# Tuning an antibody Fv against SUMO

Target, small ubiquitin-related modifier (SUMO): VSICLFQEGVKTENDHINLKVAGQDGSVVQFKIKRHTPLSKLMKAYCERQGLSIRQIRFRFDGQPINETDTPAQLEMEDEDTIDVFQQQTGAPGSFLC

Starting antibody Fv: VH: DVQLQESGPSLVKPSQTLSLTCSVTGDSVTNITLSWIRKFPGNRLEYMGYVSGTGRTRYNPSLKSRISITRDTSKNQYYLDLNSVTTEDTATYYCANRNLDYWGQGTLVTVSA VL: DIVLTQSPATLSVTPGNSVSLSCRASQSISYRLHWYQQKSHESPRLLIKAANQRVSGIPSRFSGSGSGTDFTLSINSVETEDFGMYFCQQDYEGPWTFGGGTKLEIK

The two are predicted to dock like this:
Amino acid sequence: VSICLFQEGVKTENDHINLKVAGQDGSVVQFKIKRHTPLSKLMKAYCERQGLSIRQIRFRFDGQPINETDTPAQLEMEDEDTIDVFQQQTGAPGSFLC
Amino acid sequence: DVQLQESGPSLVKPSQTLSLTCSVTGDSVTNITLSWIRKFPGNRLEYMGYVSGTGRTRYNPSLKSRISITRDTSKNQYYLDLNSVTTEDTATYYCANRNLDYWGQGTLVTVSA
Amino acid sequence: DIVLTQSPATLSVTPGNSVSLSCRASQSISYRLHWYQQKSHESPRLLIKAANQRVSGIPSRFSGSGSGTDFTLSINSVETEDFGMYFCQQDYEGPWTFGGGTKLEIK
């Protein structure tokens, strides 16, 4: 089941993508997000769904931390790309915290 | 600090492959995402593409299948190959990080018979 | 591709005066517009990211404004070290593109 991060009242099928968020425990949560929406929205929704605090996890794409203002379009993400979640990183500058 | 330096030949003949190296040095600088940018005569800049810390590549469609960006993590070096060059490929070539806030000094490559 | 149009192509100014450089995008790019300076024989240097966020170490006389399609780089009280080329760049959508540049020169 995908979590949709935008209102679906308008059919704009060519401006969104499906992204997977993979936990270290092998869990996968899927999100639909518009290509120009900041990934911070996805990261916040993930933390809310999983009941996680901002001090517990970090998000990475292509081995790099995701910044608050990064968007799928800016990172040139493709449909079904995976964001990785890691536990217990100490506060690196620029990392998104839930 | 991160330091980037381009190297390679300054003269390449048409139809050959232009090959450049970007050497990355400095504190904690392994596995960066590395971009290539070029500046043509007349001051037009073109973003060419990148290779990420995990080896993922993205290329400007204007370069089609002529471009290859690779890396050697054991040497912390990144490579640009541009095939089948013409005089239109004469430019100053820069390497930079993903966000383009650290740039190398640039190297002028002239494509001439 | 998103086209960035910079104007004017050349801007002559007496040191001490203030100037504004324009960059217009062919479509809305939200705030994803960045400004670079390139002096003769140097590499580009990032000045302003995300339309209005001055990079650490950049003098406060540089500021950026705008969103959507119209963006401005302002330089208050131009100093002699400021002469050179200025480029805007978008990363809203690939391929990333640069403007054609504005040359800032002494009057």
């Amino acid at each position: 089941v995908s979590i949709c991060l935008f209102q679906e009242g308008v059919k704009t099928e060519n401006d969104h993508i499906n992204l997977k968020v993979a936990g270290q425990d092998g869990s996968v949560v899927q999100f639909k997000i518009k290509r120009h929406t900041p990934l911070s929205k996805l990261m916040k929704a993930y933390c809310e769904r999983q009941g996680l605090s901002i001090r517990q996890i970090r998000f990475r794409f292509d081995g790099q931390p995701i910044n608050e203002t990064d968007t799928p379009a800016q990172l040139e993400m493709e449909d079904e790309d995976t964001i990785d979640v890691f536990q217990q990183q100490t506060g690196a500058p620029g990392s998104f915290l839930c | 600090d991160v330091q980037l330096q381009e190297s390679g030949p300054s003269l390449v003949k048409p139809s050959q492959t232009l090959s450049l190296t970007c050497s990355v040095t400095g504190d904690s600088v392994t596995n960066i995402t590395l971009s290539w940018i070029r500046k043509f005569p007349g001051n037009r800049l073109e973003y060419m593409g990148y290779v990420s810390g995990t080896g993922r590549t993205r290329y400007n469609p204007s370069l089609k299948s002529r471009i290859s960006i690779t890396r050697d993590t054991s040497k912390n070096q990144y490579y640009l190959d541009l095939n089948s060059v013409t005089t239109e490929d004469t430019a100053t070539y820069y390497c930079a990080n993903r966000n383009l806030d650290y740039w190398g000094q640039g190297t002028l490559v002239t494509v001439s018979a | 591709d998103i086209v960035l149009t910079q104007s004017p192509a050349t801007l002559s100014v007496t040191p001490g005066n203030s100037v504004s450089l324009s960059c217009r995008a062919s479509q809305s790019i939200s705030y994803r517009l960045h400004w670079y300076q390139q002096k003769s024989h140097e590499s580009p240097r990032l000045l302003i990211k995300a339309a209005n966020q001055r990079v650490s170490g950049i003098p406060s006389r540089f500021s950026g404004s705008g969103s959507g399609t119209d963006f401005t780089l302002s330089i208050n009280s131009v100093e002699t070290e400021d002469f050179g080329m200025y480029f805007c760049q978008q990363d809203y959508e690939g391929p990333w593109t640069f403007g054609g540049g504005t040359k800032l020169e002494i009057k």

The site combines loop residues, including His36, Phe61 to Gln64, Thr69, Glu76, Glu78 and Asp81, with helical Ala73 to Leu75. Antibody residues carry H: (heavy) or L: (light), target residues have no prefix, and numbering runs sequentially along each chain. Every structure and every effect on binding described here was computed, not measured.

## 1. H:R56Y and L:R32T

H:Arg56 in CDR-H2 lay against Phe61 and Asp62, formed salt bridges with Asp62 and Asp81, and hydrogen-bonded to the Glu76 backbone. L:Arg32 in CDR-L1 reached the Thr69 backbone and Gln74.

This candidate ranked far lower than the start and could not be placed reliably. Removing two positive charges beside an acidic surface was probably costly, though neither substitution was tested alone.

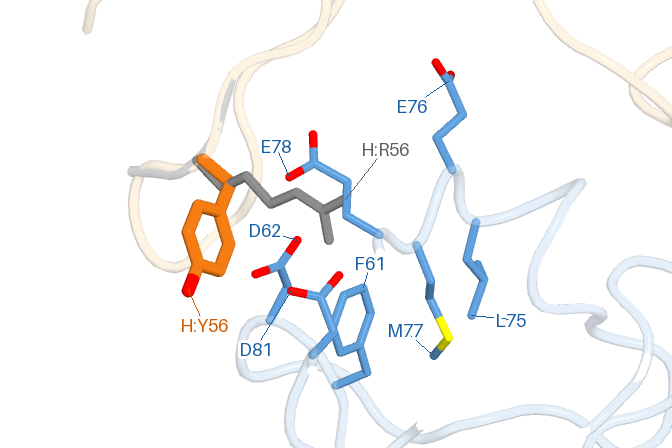
H:R56Y overlaid on the earlier pose near Phe61, Asp62, Glu76 and Asp81, with the old side chain gray, the new one orange and the target blue. The close-ups each come from a single predicted structure, whose polar contacts are dashed; the text counts only contacts that most of the models share.

## 2. H:T33I and L:D91E

H:Thr33 in CDR-H1 grazed Gln64, while L:Asp91 in CDR-L3 rested against Gln74.

The pair ranked lower, with an uncertain binding pose. Either larger side chain may have fitted poorly, but no dependable contacts were available to say which.

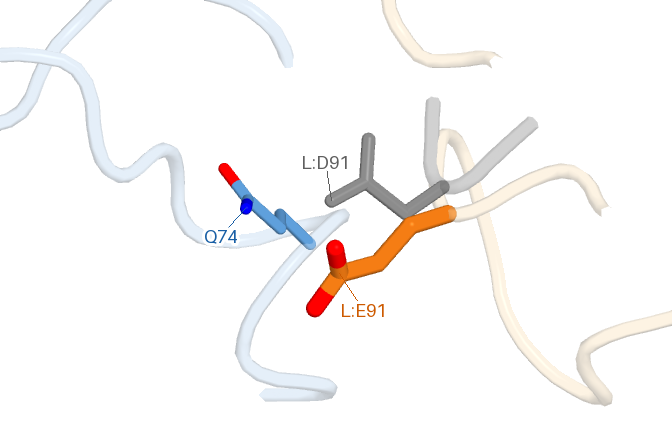
L:D91E beside Gln74.

## 3. L:Y92T

The ring of L:Tyr92, in CDR-L3, leaned on His36.

With threonine there, the design ranked far lower and its placement became unreliable. A short, branched side chain likely could not replace the broad aromatic contact.

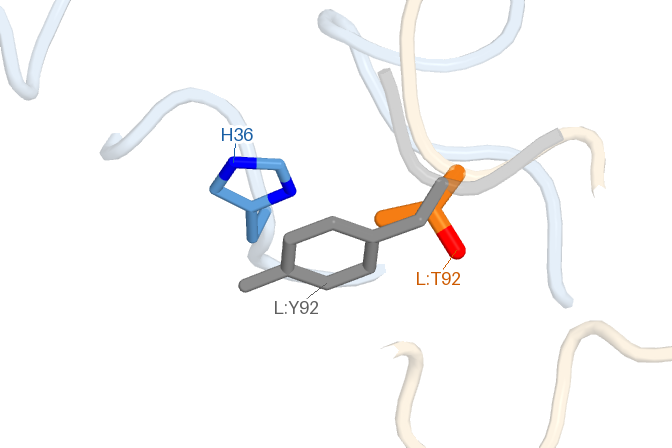
L:Y92T beside His36.

## 4. L:D91L and L:Y92L

Leucines replaced L:Asp91, which contacted Gln74, and L:Tyr92, which contacted His36.

The ranking fell steeply, and no trustworthy pose emerged. Plain hydrocarbon may suit these polar partners badly, although the two effects could not be separated.

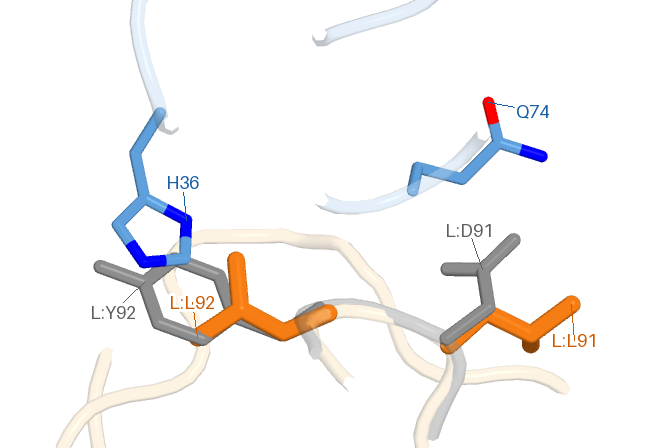
L:D91L and L:Y92L overlaid on the earlier pose near His36 and Gln74.

## 5. H:T54R and L:Y92G

H:Thr54 in CDR-H2 sat against Asp62 and hydrogen-bonded to it, while L:Tyr92 supplied the ring at His36.

This candidate also ranked far lower, its pose unresolved. Losing the ring could explain that, leaving the arginine's effect unknown.

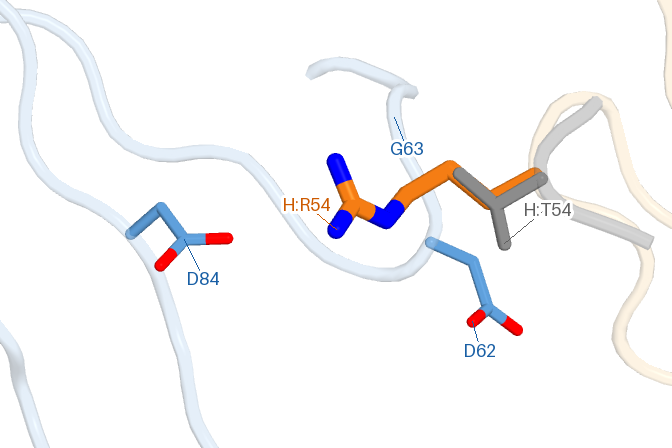
H:T54R overlaid on the earlier pose near Asp62, Gly63 and Asp84.

## 6. L:S30E and L:W96Y

L:Ser30 in CDR-L1 had no consistent target contact, and L:Trp96 in CDR-L3 only brushed Gln74 and Glu76.

Together the substitutions ranked higher, making this candidate the current lead. L:Tyr96 hydrogen-bonded to the Gln74 backbone and L:Glu30 skimmed His36, while L:Glu93 lost its hydrogen bond to His36. The tyrosine's new bond is a plausible source of the gain, but it was not isolated.

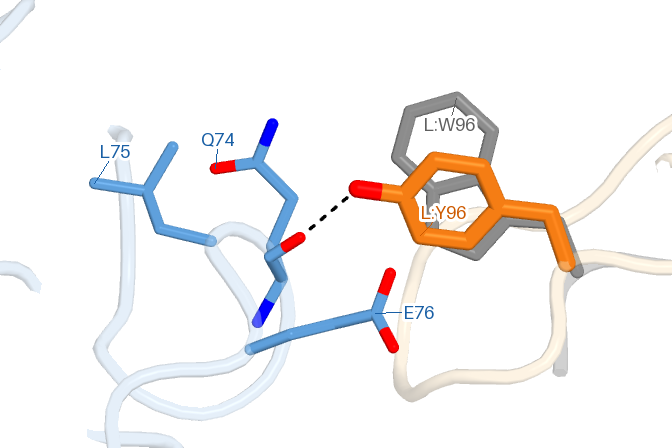
L:W96Y beside Gln74, Leu75 and Glu76.

## 7. L:E30Y

L:Glu30 made only glancing contact with His36.

Tyrosine ranked lower than the current lead and found no lasting partner. H:Ser52 lost a hydrogen bond to Asp62, while H:Gly53 gained one through the backbone. These contacts do not clearly explain the decline.

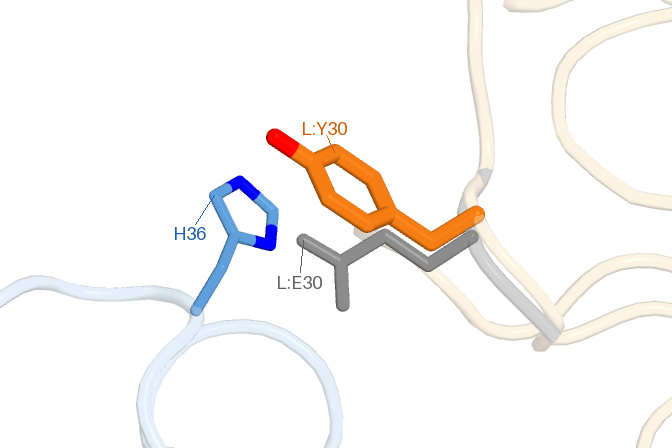
L:E30Y near His36.

## 8. L:R32K

L:Arg32 hydrogen-bonded to the Thr69 backbone and lay against Gln74.

Lysine ranked higher and was carried forward. It kept both contacts and added a hydrogen bond to Gln74, as did L:Asp91. Its compact charged tip may have fitted better here, outweighing the lost H:Ser52–Asp62 hydrogen bond and L:Glu93–Arg35 salt bridge.

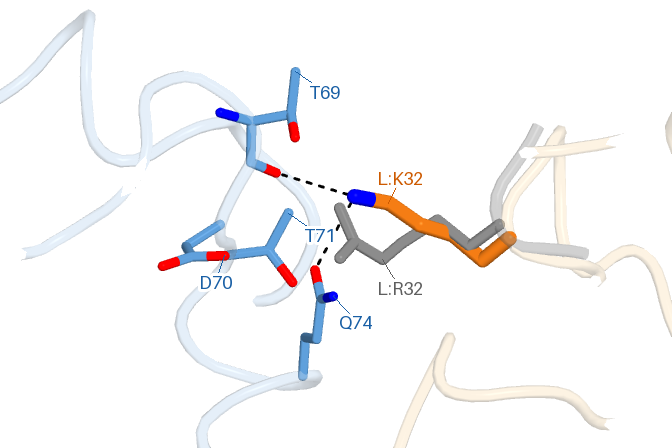
L:R32K beside Thr69, Asp70, Thr71 and Gln74.

## 9. L:G94H

L:Gly94 in CDR-L3 sat at the fringe of Ala73 and Glu76.

The histidine candidate ranked lower. L:His94 bonded to the Gln74 backbone and pressed against Glu76, and the heavy chain gained hydrogen bonds. However, L:Asp91 stopped packing against Gln74 and L:Tyr92 lost a hydrogen bond to His36, suggesting that the added bulk disturbed its neighbors.

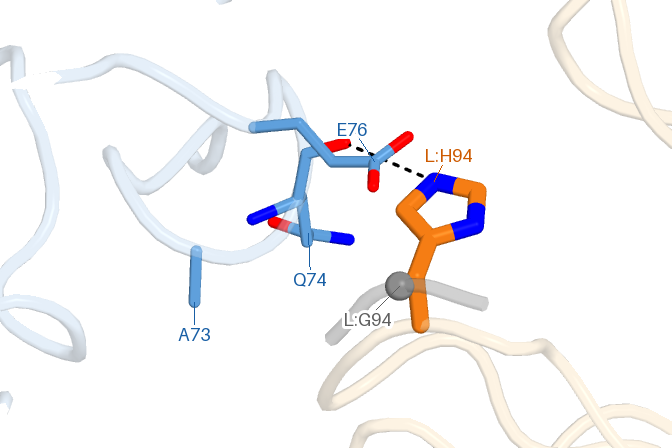
L:G94H beside Ala73, Gln74 and Glu76.

## 10. H:R58Y

H:Arg58 in CDR-H2 lay across Glu76 and Glu78, bonding to the former's backbone and forming a salt bridge with the latter.

This single substitution ranked far lower and left the pose in doubt. Tyrosine cannot form that salt bridge, so the acidic patch probably needs a positive partner.

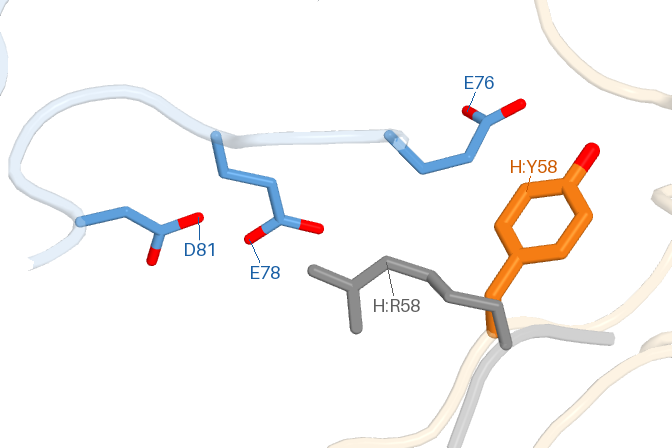
H:R58Y near Glu76, Glu78 and Asp81.

## 11. H:I32S and L:K32N

H:Ile32 in CDR-H1 grazed Gln64, and L:Lys32 hydrogen-bonded to both Gln74 and the Thr69 backbone.

The result ranked far below the current lead. H:Ser32 still grazed Gln64, but L:Asn32 lost both bonds and scarcely reached Gln74, although L:Glu93 regained its Arg35 salt bridge. Lysine's lost reach and charge are likely causes, though the serine may have contributed.

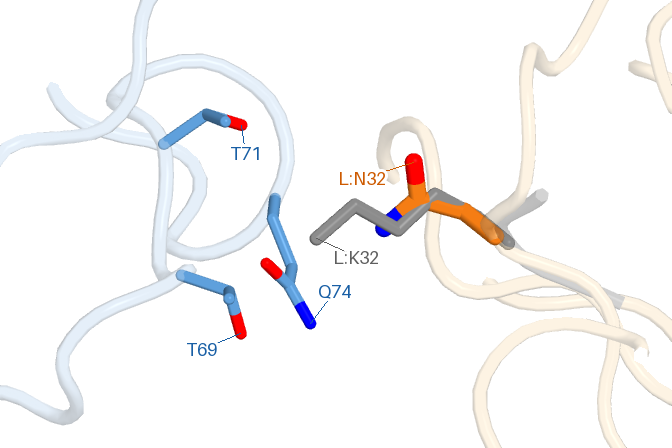
L:K32N near Thr69, Thr71 and Gln74.

## 12. H:T30N, H:G53P and L:D91N

H:Thr30 in CDR-H1 had no regular target contact, and H:Gly53 in CDR-H2 brushed Asp62. L:Asp91 lay against Gln74 and hydrogen-bonded to it.

The trio ranked higher and became the current lead. H:Pro53 nestled against Gly63 and Gln64, H:Asn30 remained unengaged, and L:Asn91 kept the packing without the hydrogen bond. Proline may have steadied its loop, and asparagine removed a negative charge near an acidic target, but neither can be credited individually.

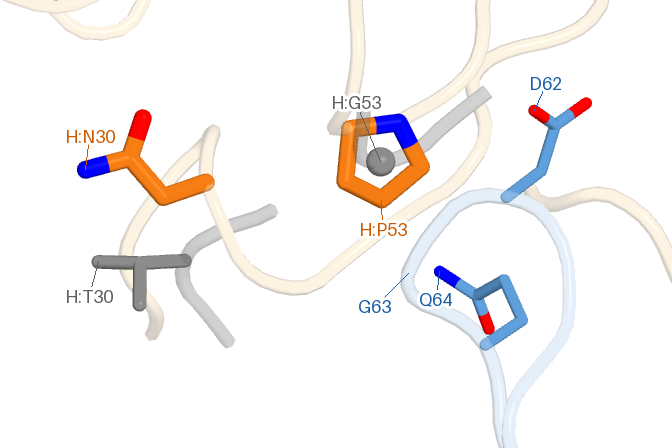
H:G53P and H:T30N, with Asp62, Gly63 and Gln64.

## 13. H:N31D, L:E93D and L:G94H

H:Asn31 in CDR-H1 lightly touched Gln64. In CDR-L3, L:Glu93 hydrogen-bonded to His36 and rested on Ala73, while L:Gly94 skirted Ala73 and Glu76.

The ranking stayed about level, so the current lead stood. H:Asp31 had no stable contact, L:Asp93 paired with Arg35 and touched His36, and L:His94 bonded to Glu76 and the Gln74 backbone. H:Arg98 in CDR-H3 traded its bonds with Gln74 and Glu76 for contacts with Gln64 and Pro65. Gains and losses apparently cancelled.

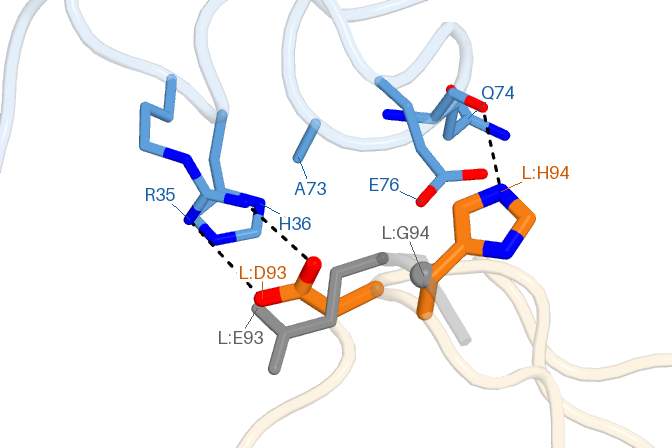
L:E93D and L:G94H beside Arg35, His36, Ala73, Gln74 and Glu76.

## 14. H:P53R and H:R98F

H:Pro53 sat against Gly63 and Gln64. H:Arg98 hydrogen-bonded to the Gln74 and Leu75 backbones and formed a salt bridge with Glu76.

This combination ranked lower. H:Arg53 preserved the packing and added a bond to the Gly63 backbone, whereas H:Phe98 merely leaned on Leu75. Losing H:Arg98's polar network may have outweighed the gains, including some in CDR-L3, though losing the proline could also have mattered.

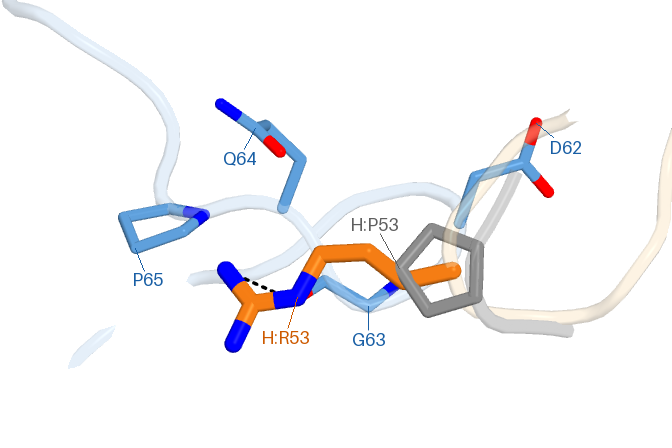
H:P53R beside Asp62, Gly63, Gln64 and Pro65.

## 15. L:E93D and L:G94H

These substitutions returned without H:N31D, replacing L:Glu93 at His36 and Ala73, and L:Gly94 near Ala73 and Glu76.

The candidate ranked lower than the current lead. L:Asp93 again paired with Arg35, and L:His94 lay against Glu76. H:Arg98 again gave up Gln74 and Glu76, this time for Pro65 and Asp70, perhaps a poor exchange. Why the version with H:N31D fared better was unclear.

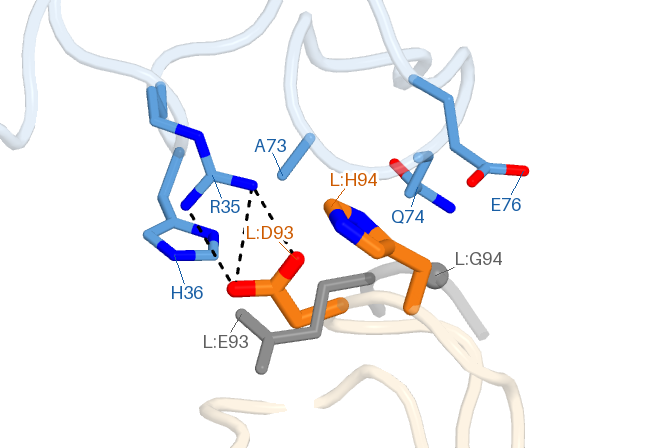
L:E93D and L:G94H near Arg35, His36, Ala73, Gln74 and Glu76.

## 16. L:E93D

Here aspartate alone replaced L:Glu93, which bonded to His36 and contacted Ala73.

It ranked about the same and was not retained. L:Asp93 formed the Arg35 salt bridge and touched His36, while H:Arg56 lost its bond to the Glu76 backbone. Either acid seemed acceptable, pointing to L:His94 as the liability in candidate 15.

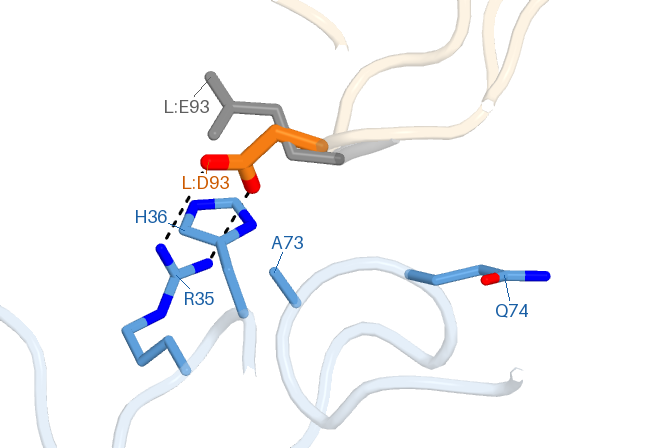
L:E93D beside Arg35, His36, Ala73 and Gln74.

## 17. L:Y92H

L:Tyr92 both rested against His36 and hydrogen-bonded to it.

Histidine ranked lower despite keeping both interactions. The smaller ring may have seated the loop differently, and H:Arg98 lost its Glu76 salt bridge, but the local contacts gave no clear explanation.

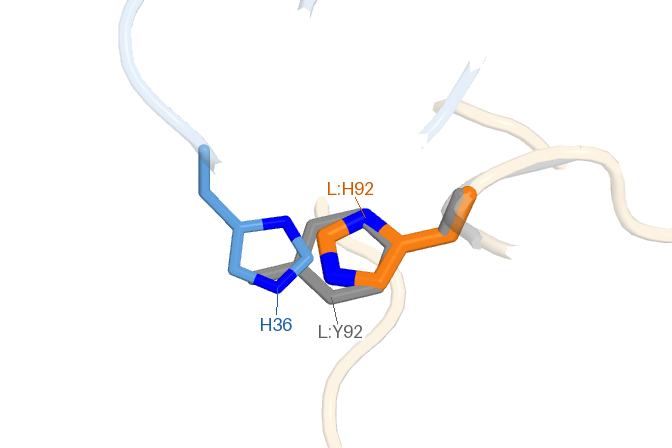
L:Y92H beside His36.

## The resulting design

Candidate 12 was the best overall, carrying H:T30N, H:G53P, L:S30E, L:R32K, L:D91N and L:W96Y. It ranked far higher than the start, with moderate confidence in its predicted interface.

Its sequence: VH: DVQLQESGPSLVKPSQTLSLTCSVTGDSVNNITLSWIRKFPGNRLEYMGYVSPTGRTRYNPSLKSRISITRDTSKNQYYLDLNSVTTEDTATYYCANRNLDYWGQGTLVTVSA VL: DIVLTQSPATLSVTPGNSVSLSCRASQSIEYKLHWYQQKSHESPRLLIKAANQRVSGIPSRFSGSGSGTDFTLSINSVETEDFGMYFCQQNYEGPYTFGGGTKLEIK

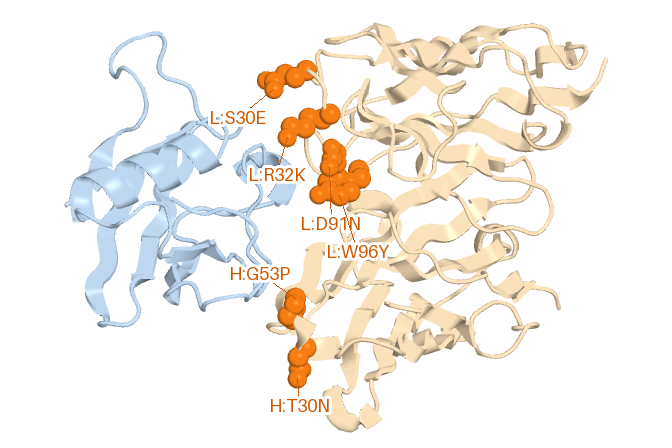
The final complex, with the target pale blue, the binder pale orange and side chains that differ from the start as orange spheres.

## What this target wants

The predictions favor long, positive side chains facing the acidic surface: H:Arg56 at Asp81, H:Arg58 at Glu78 and H:Arg98 at Glu76, each also bonding to target backbone. The evidence is cleanest for H:Arg58, the only one changed alone. They also favor L:Lys32 bridging Thr69 and Gln74, and L:Tyr92 against His36, where every replacement tried came with a lower rank.

Around these anchors, the best model used H:Thr54 to hydrogen-bond with Asp62, H:Pro53 to cover Gly63 and Gln64, and L:Asn91 and L:Tyr96 to meet Gln74. Glutamate at L:30 was preferred to tyrosine, and L:93 accepted either acid.

The predictions argue against swapping those arginines for aromatics, shortening L:Lys32, giving up L:Tyr92 or putting histidine at L:94. Added contacts often brought no advantage when established ones were lost elsewhere.